Side-chain edits in a nanobody against a bacterial acyl dehydratase

The target was an acyl dehydratase from bacteria, possibly a single domain of the full protein. Its site combined a largely hydrophobic patch of helical residues with neighbouring loops.

Target sequence: MARPVLADLSVGAVVATGAVELDRARLVRYAGASGDFNPIHWDESFATGVGLPDVIAHGMLTMGSVVGVVADWAGDPGAVVAYQTRFTKPVPVPRDGTAVVEVSAAVGAIDADAGTVRVDLTVTHEGGKVLGRSQATVRLS

Starting nanobody: QLQLVESGGGLVQAGGSMRLSCAASRNIWDVLVGWHRQAPGKQRELVAKILFDVIKYADSVKGRFTISRDNTKNTVYLQMNSLKVEDTAVYYCAAEDFAYRKEYWGQGTQVTVSS

Predicted structure:
């Protein structure tokens, strides 16, 4: 698969789209890998008891999965040299099935001298943004 | 493992406003954080709490107080408007870290509302 070429990019162009699917098993695996055993991420009765609509995905898992869409587009995870975002809404994950997080990545700025592009991500779940100011810097040269 | 430091208290006239801050030593987006208060001779009571975008207020402060959070500063705020003499209390920031099953409390900040 050919890697993107900086000279071929235009500000405003959508360069990647994707969907990240999160299910309860993935949250359990992430809890083990990260050491984050907060029961809001795995105990439905606890999560609803504290007022949440459901078990909630770990914010860092959502963020990491979303960055993967940009990394796949770049053809090299090492090309993503910076990423910043804010968590704006939790992602409820149903007992049966998946929570689908939709990602659209568009060119926000090009720095030809640095050989980088800033990619602006729109990240939604059920039509509402779950991450804000989501920006990745990708080195293409 | 979680330290909480309150600030912003002091003396204010009835009808006035004041903002309290609770600075946490680490990220608290997924931590239940709340403000409690204890007036002289009374038991400590919940004022407001926040977990993600879920917020709850005590009935006595609804419409007058607003809890909010700035995750970039790991800080929870309590904006107190239309203050009454009966709002006079020591205000405590508290957190419940469900992962460690532990409560953390700040040292408290005095709010005094004069008539």
């Amino acid at each position: 698969m050919a890697r993107p070429v900086l000279a071929d990019l235009s500000v405003g162009a959508v360069v990647a789209t994707g969907a990240v699917e999160l299910d309860r098993a993935r949250l359990v695996r992430y809890a083990g890998a990260s050491g984050d055993f907060n029961p809001i991420h795995w105990d439905e009765s606890f999560a609803t008891g504290v007022g949440l609509p459901d078990v909630i995905a770990h914010g860092m898992l959502t963020m990491g999965s979303v960055v993967g869409v940009v990394a796949d587009w770049a053809g090299d995870p090492g090309a993503v040299v910076a990423y910043q975002t804010r968590f704006t809404k939790p992602v409820p994950v149903p007992r049966d099935g998946t929570a689908v997080v939709e990602v659209s990545a568009a060119v926000g700025a090009i720095d030809a001298d640095a050989g980088t592009v800033r990619v602006d991500l729109t990240v939604t779940h059920e039509g509402g943004k779950v991450l804000g100011r989501s920006q990745a810097t990708v080195r293409l040269s | 493992q979680l330290q909480l430091v309150e600030s912003g208290g002091g003396l204010v006239q009835a009808g006035g406003s004041m903002r309290l801050s609770c600075a946490a030593s680490r990220n608290i987006w997924d931590v239940l954080v709340g403000w409690h208060r204890q007036a002289p001779g009374k038991q400590r009571e919940l004022v407001a709490k926040i977990l993600f975008d879920v917020i709850k207020y005590a009935d006595s402060v609804k419409g007058r107080f607003t809890i909010s959070r700035d995750n970039t500063k790991n800080t929870v705020y309590l904006q107190m408007n239309s203050l009454k003499v009966e709002d006079t209390a020591v205000y405590y920031c508290a957190a419940e870290d469900f992962a460690y099953r532990k409560e953390y409390w700040g040292q408290g900040t005095q709010v005094t509302v004069s008539s």

The helical patch included target Pro39, Ile40, His41, Phe46 and Val50, and the loops included Asp36 to Asn38, Gly51, Leu52 and Thr85 to Pro90. All structures and shifts in binding came from computation, with nothing measured at the bench. Each mutant was made from the working design, meaning the best nanobody up to that point. Edited residues are always the binder's, and numbering is sequential along each chain, without an antibody scheme.

The first mutant had glutamine in place of Val54 in CDR2 and isoleucine in place of Phe98 in CDR3. The valine had rested against target Gly51, and the phenylalanine against target Asn38, Pro39, Ile40, Phe46 and Val50. The pair scored far below the start. No reliable complex emerged, so the new contacts could not be read.

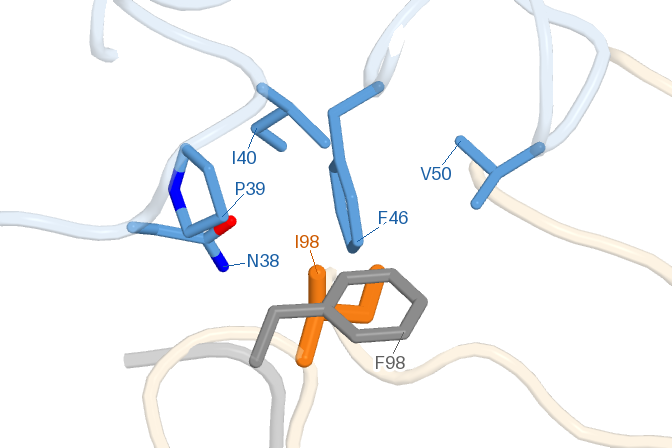
Isoleucine in place of Phe98 near target Pro39, Ile40 and Phe46, with the old side chain gray, the new one orange and target residues blue. The close-ups each come from a single predicted structure, whose polar contacts are dashed; some don't hold up in repeat predictions, and the text doesn't count them.

Next came leucine in place of Phe98, on that same patch, and serine in place of Ala99, which had touched target Asn38. This was predicted to be very damaging. The binder could not be placed with confidence, and either edit might have contributed.

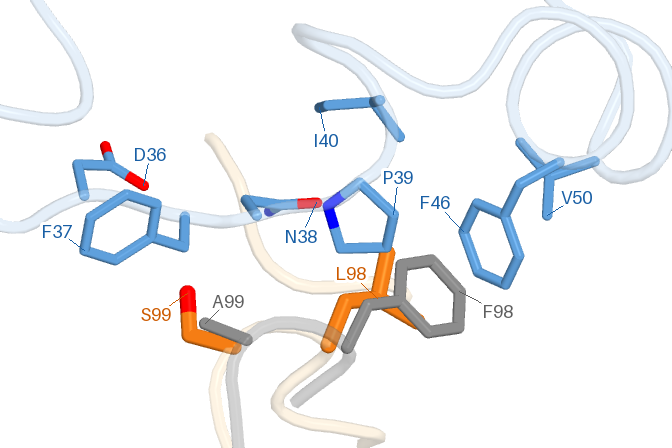
Leucine in place of Phe98 and serine in place of Ala99, near target Asn38, Pro39 and Phe46.

Aspartate in place of Phe98 exchanged the ring on the helical patch for a short, charged group. It scored below the start. Asp98 only grazed target Phe37, Asn38 and Pro39, and binder Ala99 left target Asn38. Binder Trp29 gained a contact with target Gly59 and a hydrogen bond to the target's Phe87 backbone, apparently too little to offset the lost hydrophobic packing.

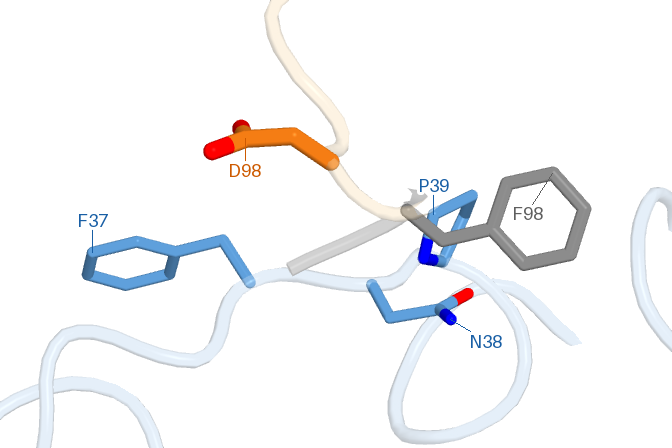
Aspartate in place of Phe98 near target Phe37, Asn38 and Pro39, with the old binder laid onto the new pose.

Another mutant carried tryptophan in place of Leu51 and tyrosine in place of Val54. These CDR2 residues had covered target Val50, Gly51 and Leu52 between them. It was far inferior by the score and gave no trustworthy pose. Two large rings may have crowded this stretch.

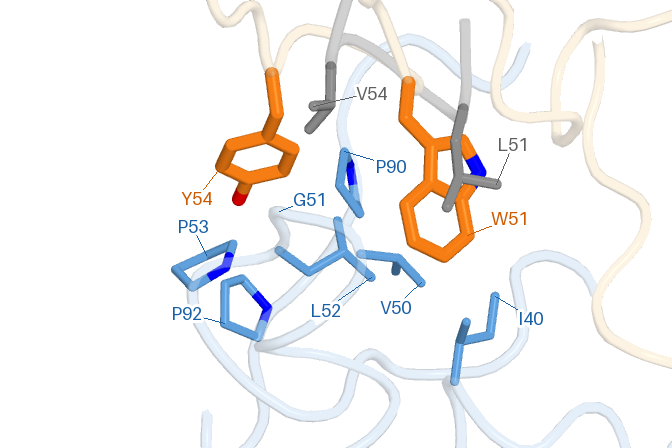
Tryptophan in place of Leu51 and tyrosine in place of Val54, near target Val50, Gly51 and Leu52.

Tyrosine in place of Trp29 was paired with lysine in place of Val54. The CDR1 tryptophan had lain against target Phe87, Lys89 and Pro90, and the valine against target Gly51. Binding was predicted to diminish sharply. With no dependable model, the smaller ring and the added charge both remained possible causes.

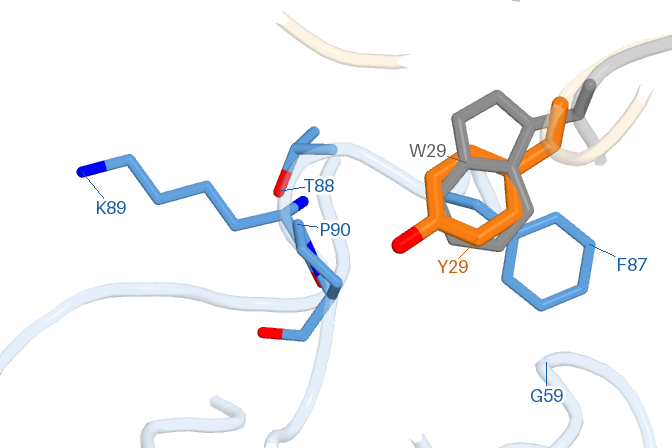
Tyrosine in place of Trp29, near target Phe87, Lys89 and Pro90.

Isoleucine in place of Phe98 was then tried alone, removing the ring from target Pro39, Ile40 and Phe46. It scored far below the start, with no settled pose. Hydrophobicity alone was evidently insufficient, which suggested a preference for the flat ring. The contacts did not explain why aspartate had cost less.

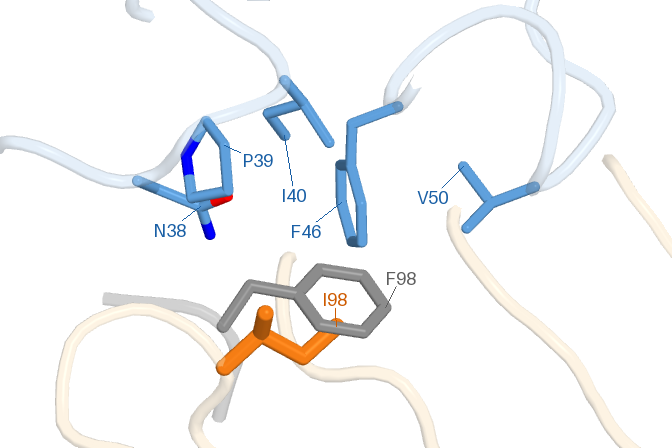
Isoleucine in place of Phe98, near target Asn38, Pro39, Ile40, Phe46 and Val50.

Threonine in place of Phe52 removed a CDR2 ring that had touched target Ile40, Leu52, Ile56 and Pro90. The edit was predicted to be advantageous and entered the working design. Thr52 made only glancing contacts, but binder Asp30 now met target His41 and hydrogen-bonded to the target's Gly59 backbone, while binder Asn27 reached target Met60. Binder Leu51 and Ala99 lost target Leu52 and Asn38, respectively. The smaller side chain probably let CDR1 settle closer.

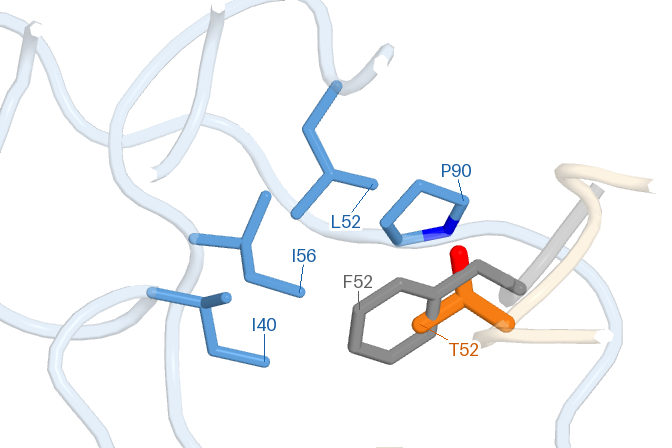
Threonine in place of Phe52, near target Ile40, Leu52, Ile56 and Pro90.

Glutamine in place of Asp30 removed a negative charge close to target Asp36. The aspartate had hydrogen-bonded with target Asn38, His41 and Gly59. The mutant scored about level with the working design and was not kept. Gln30 preserved those bonds and touched target Ile40, while contacts elsewhere came and went. Any relief of repulsion seemed to bring no net benefit.

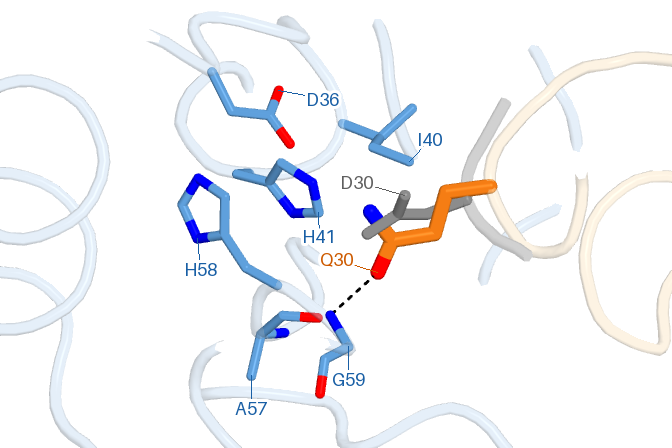
Glutamine in place of Asp30, near target Asp36, Ile40, His41 and Gly59.

Tyrosine in place of Asp53 came with valine in place of Tyr100. The CDR2 aspartate had brushed target Thr88, Lys89 and Pro90, and the CDR3 tyrosine had skimmed target Gly35 and Phe37. The combination was predicted to be severely damaging. It yielded no convincing complex, and such light original contacts offered little explanation.

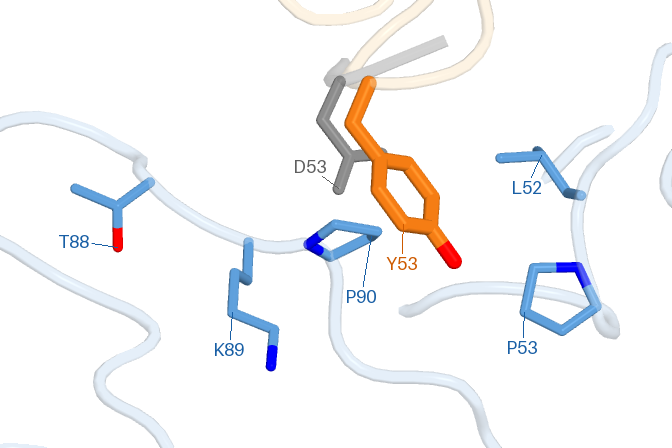
Tyrosine in place of Asp53, near target Thr88, Lys89 and Pro90.

Glutamine in place of Leu32 changed a CDR1 residue with no lasting target contact. It scored above the working design and was carried forward. Gln32 also stayed clear of the target, while binder Leu51 regained target Leu52 and binder Asn27 lost target Met60. An indirect effect on loop shape was plausible, though unproven.

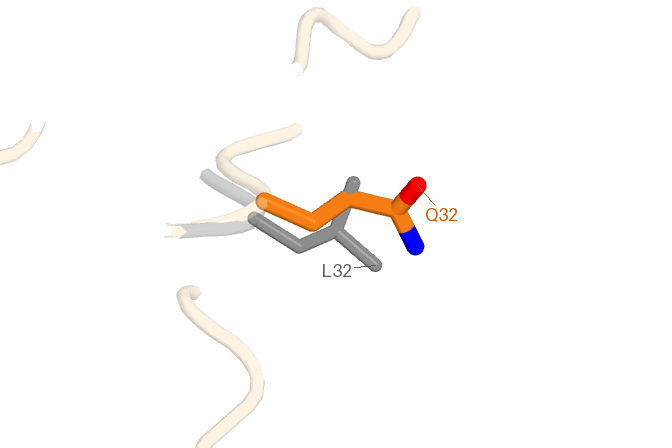
Glutamine in place of Leu32, with no target residue close enough to draw.

The next mutant had leucine in place of Asp53, which by now rested on target Pro90, and valine in place of Glu103, a CDR3 residue without a consistent target partner. It was superior by the score, and both edits joined the working design. Leu53 lay against target Lys89 as well as Pro90, whereas Val103 found no partner. Leucine may have suited the proline ring and the lysine's hydrocarbon stem, but neither edit was tested alone.

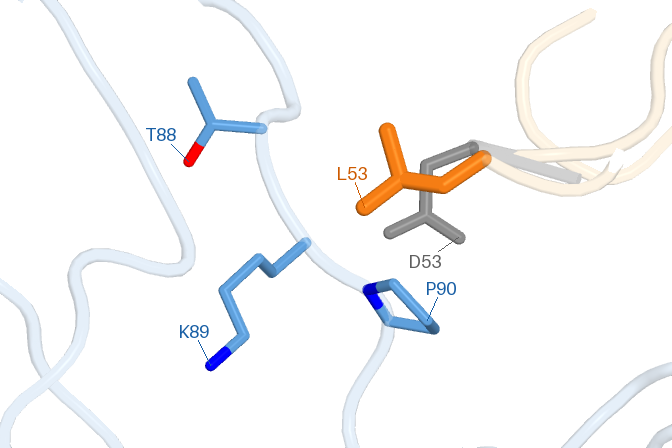
Leucine in place of Asp53, near target Thr88, Lys89 and Pro90.

Valine in place of Tyr100 was then made by itself, at a position that now had no persistent target contact. It was predicted to diminish binding. Val100 made none either, but binder Asp30 traded its bond to target Gly59 for contacts with target Ile40 and His41, and binder Ala99 shifted from target Phe37 to Asn38. The beta-branched valine may have altered the shape of CDR3.

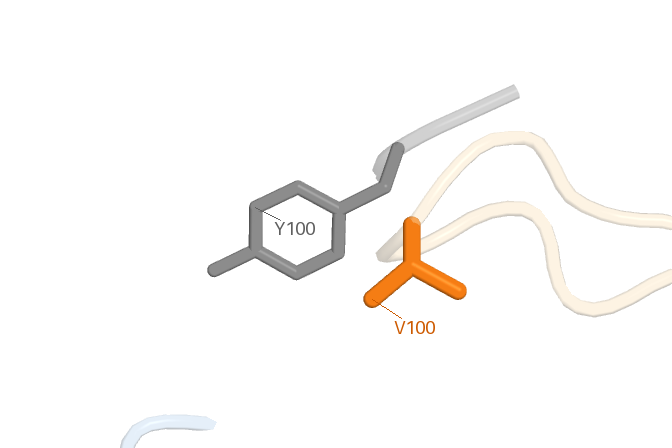
Valine in place of Tyr100, with no target residue close enough to draw.

Serine in place of Ala99, which had touched target Phe37, accompanied arginine in place of the noncontacting Tyr100. The pair was predicted to be tolerated and was not adopted. Ser99 kept the contact, Arg100 gained none, and binder Phe98 lost target Asn38. Position 100 therefore seemed not to need a ring, at least beside serine.

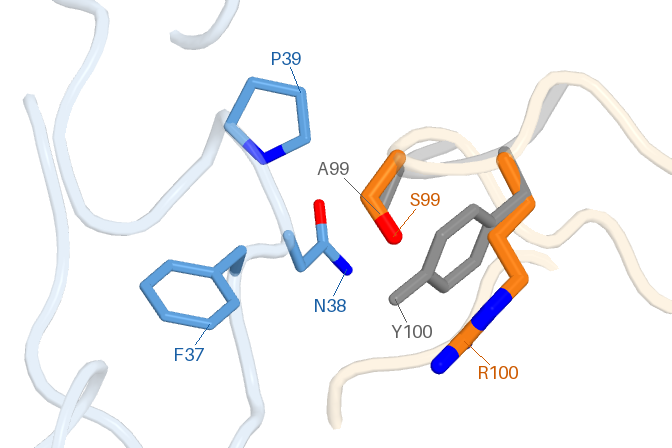
Serine in place of Ala99 and arginine in place of Tyr100, near target Phe37, Asn38 and Pro39.

Asparagine in place of Leu53 changed the residue lying on target Lys89 and Pro90. The score was about the same, and leucine stayed. Asn53 retained only the proline contact, so reaching the lysine appeared dispensable. The earlier gain may have owed more to removing negative charge at binder position 53 or 103.

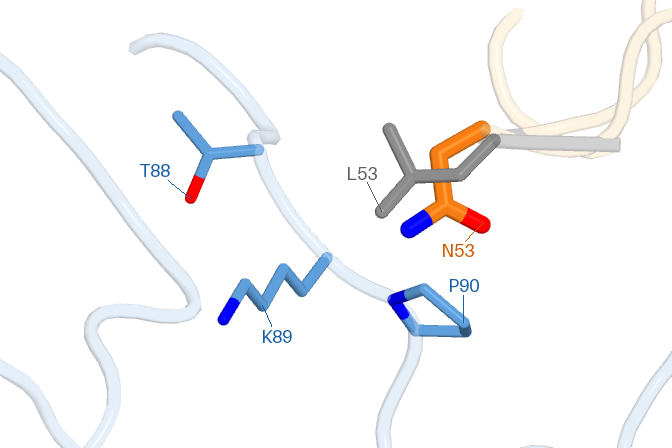
Asparagine in place of Leu53, near target Thr88, Lys89 and Pro90.

Threonine in place of Val54 put a hydroxyl where valine had met target Gly51 and Leu52. It scored on a par with the working design, which kept valine. The similarly shaped Thr54 still touched target Gly51 and hydrogen-bonded to its backbone, perhaps balancing the lost leucine contact.

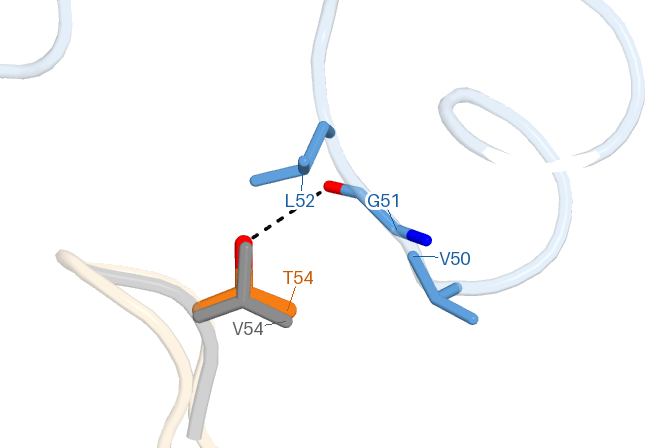
Threonine in place of Val54, near target Vals50, Gly51 and Leu52.

Tyrosine in place of Trp29 was combined with phenylalanine in place of Thr52. The tryptophan had spanned target Phe87 to Pro90, and the threonine had touched that proline. The mutant scored far below the working design. Tyr29 reached only target Phe87, while Phe52 met target Ile40, Ile56 and Pro90. Binder Asp30 lost its packing against target His41 and its bond to Gly59, and binder Leu51 lost target Ile40. Reduced loop coverage and restored bulk probably both mattered.

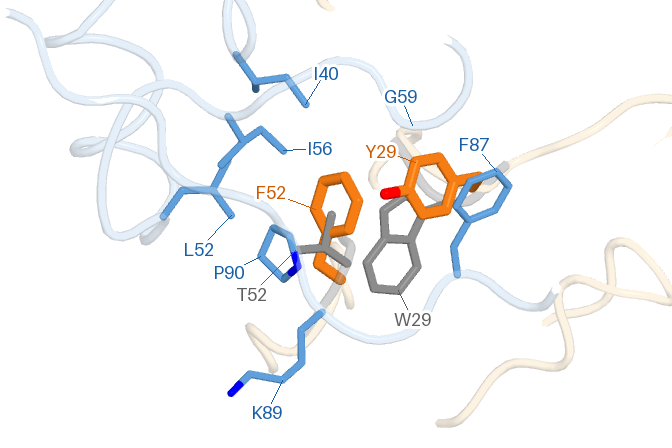
Tyrosine in place of Trp29 and phenylalanine in place of Thr52, near target Ile40, Ile56, Phe87 and Pro90.

Phenylalanine in place of Asp30 came with tyrosine in place of Phe98. The aspartate had engaged target Asn38, His41 and Gly59, and the old ring had covered target Asn38, Pro39, Ile40 and Phe46. This was predicted to be highly damaging, and no credible pose resulted. Bulk at a polar position or a hydroxyl on the hydrophobic patch could have been responsible.

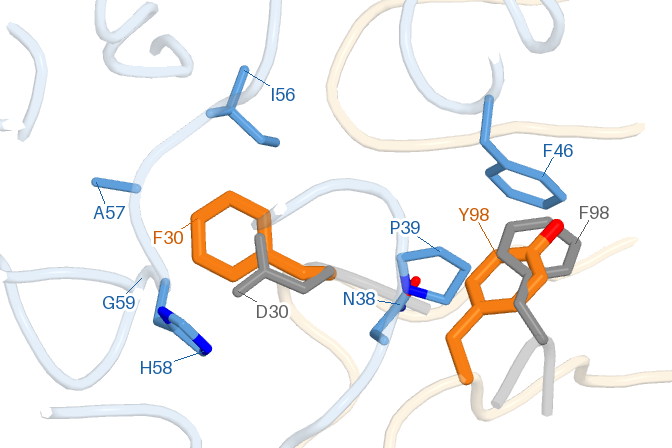
Phenylalanine in place of Asp30 and tyrosine in place of Phe98, laid onto the earlier design's pose near target Asn38, Pro39, Phe46 and Gly59.

The best design overall carried glutamine in place of Leu32, threonine in place of Phe52, leucine in place of Asp53 and valine in place of Glu103. It scored far above the start, with a confidently predicted interface.

Final nanobody: QLQLVESGGGLVQAGGSMRLSCAASRNIWDVQVGWHRQAPGKQRELVAKILTLVIKYADSVKGRFTISRDNTKNTVYLQMNSLKVEDTAVYYCAAEDFAYRKVYWGQGTQVTVSS

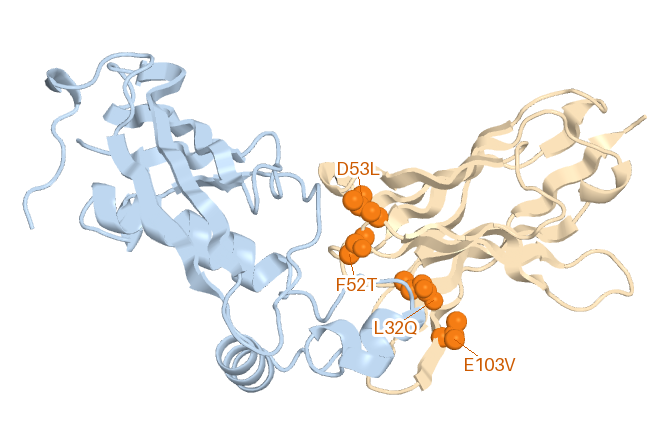
The whole final complex, with the target pale blue, the binder pale orange and side chains that differ from the start as orange spheres.

The predictions favored a binder with two aromatic anchors, Phe98 on the target's helical patch and Trp29 along target Phe87 to Pro90, although Trp29 was never edited alone. They also favored a small residue at binder position 52 and a hydrogen-bonding aspartate or glutamine at 30, facing target His41 and Gly59. Binder Leu51 and a compact valine or threonine at 54 covered the region around target Gly51, while uncharged leucine or asparagine at 53 suited target Pro90. In the binder's framework, Asn71 bonded to the target's Phe87 backbone and Thr72 touched target Arg86. Away from direct contact, glutamine was preferred to leucine at binder position 32.

The binder edits to avoid, by these predictions, were replacing Phe98, restoring phenylalanine at 52 and putting valine at 100. New aromatic rings at 30, 51, 53 and 54 also looked risky, though that evidence came only from paired edits.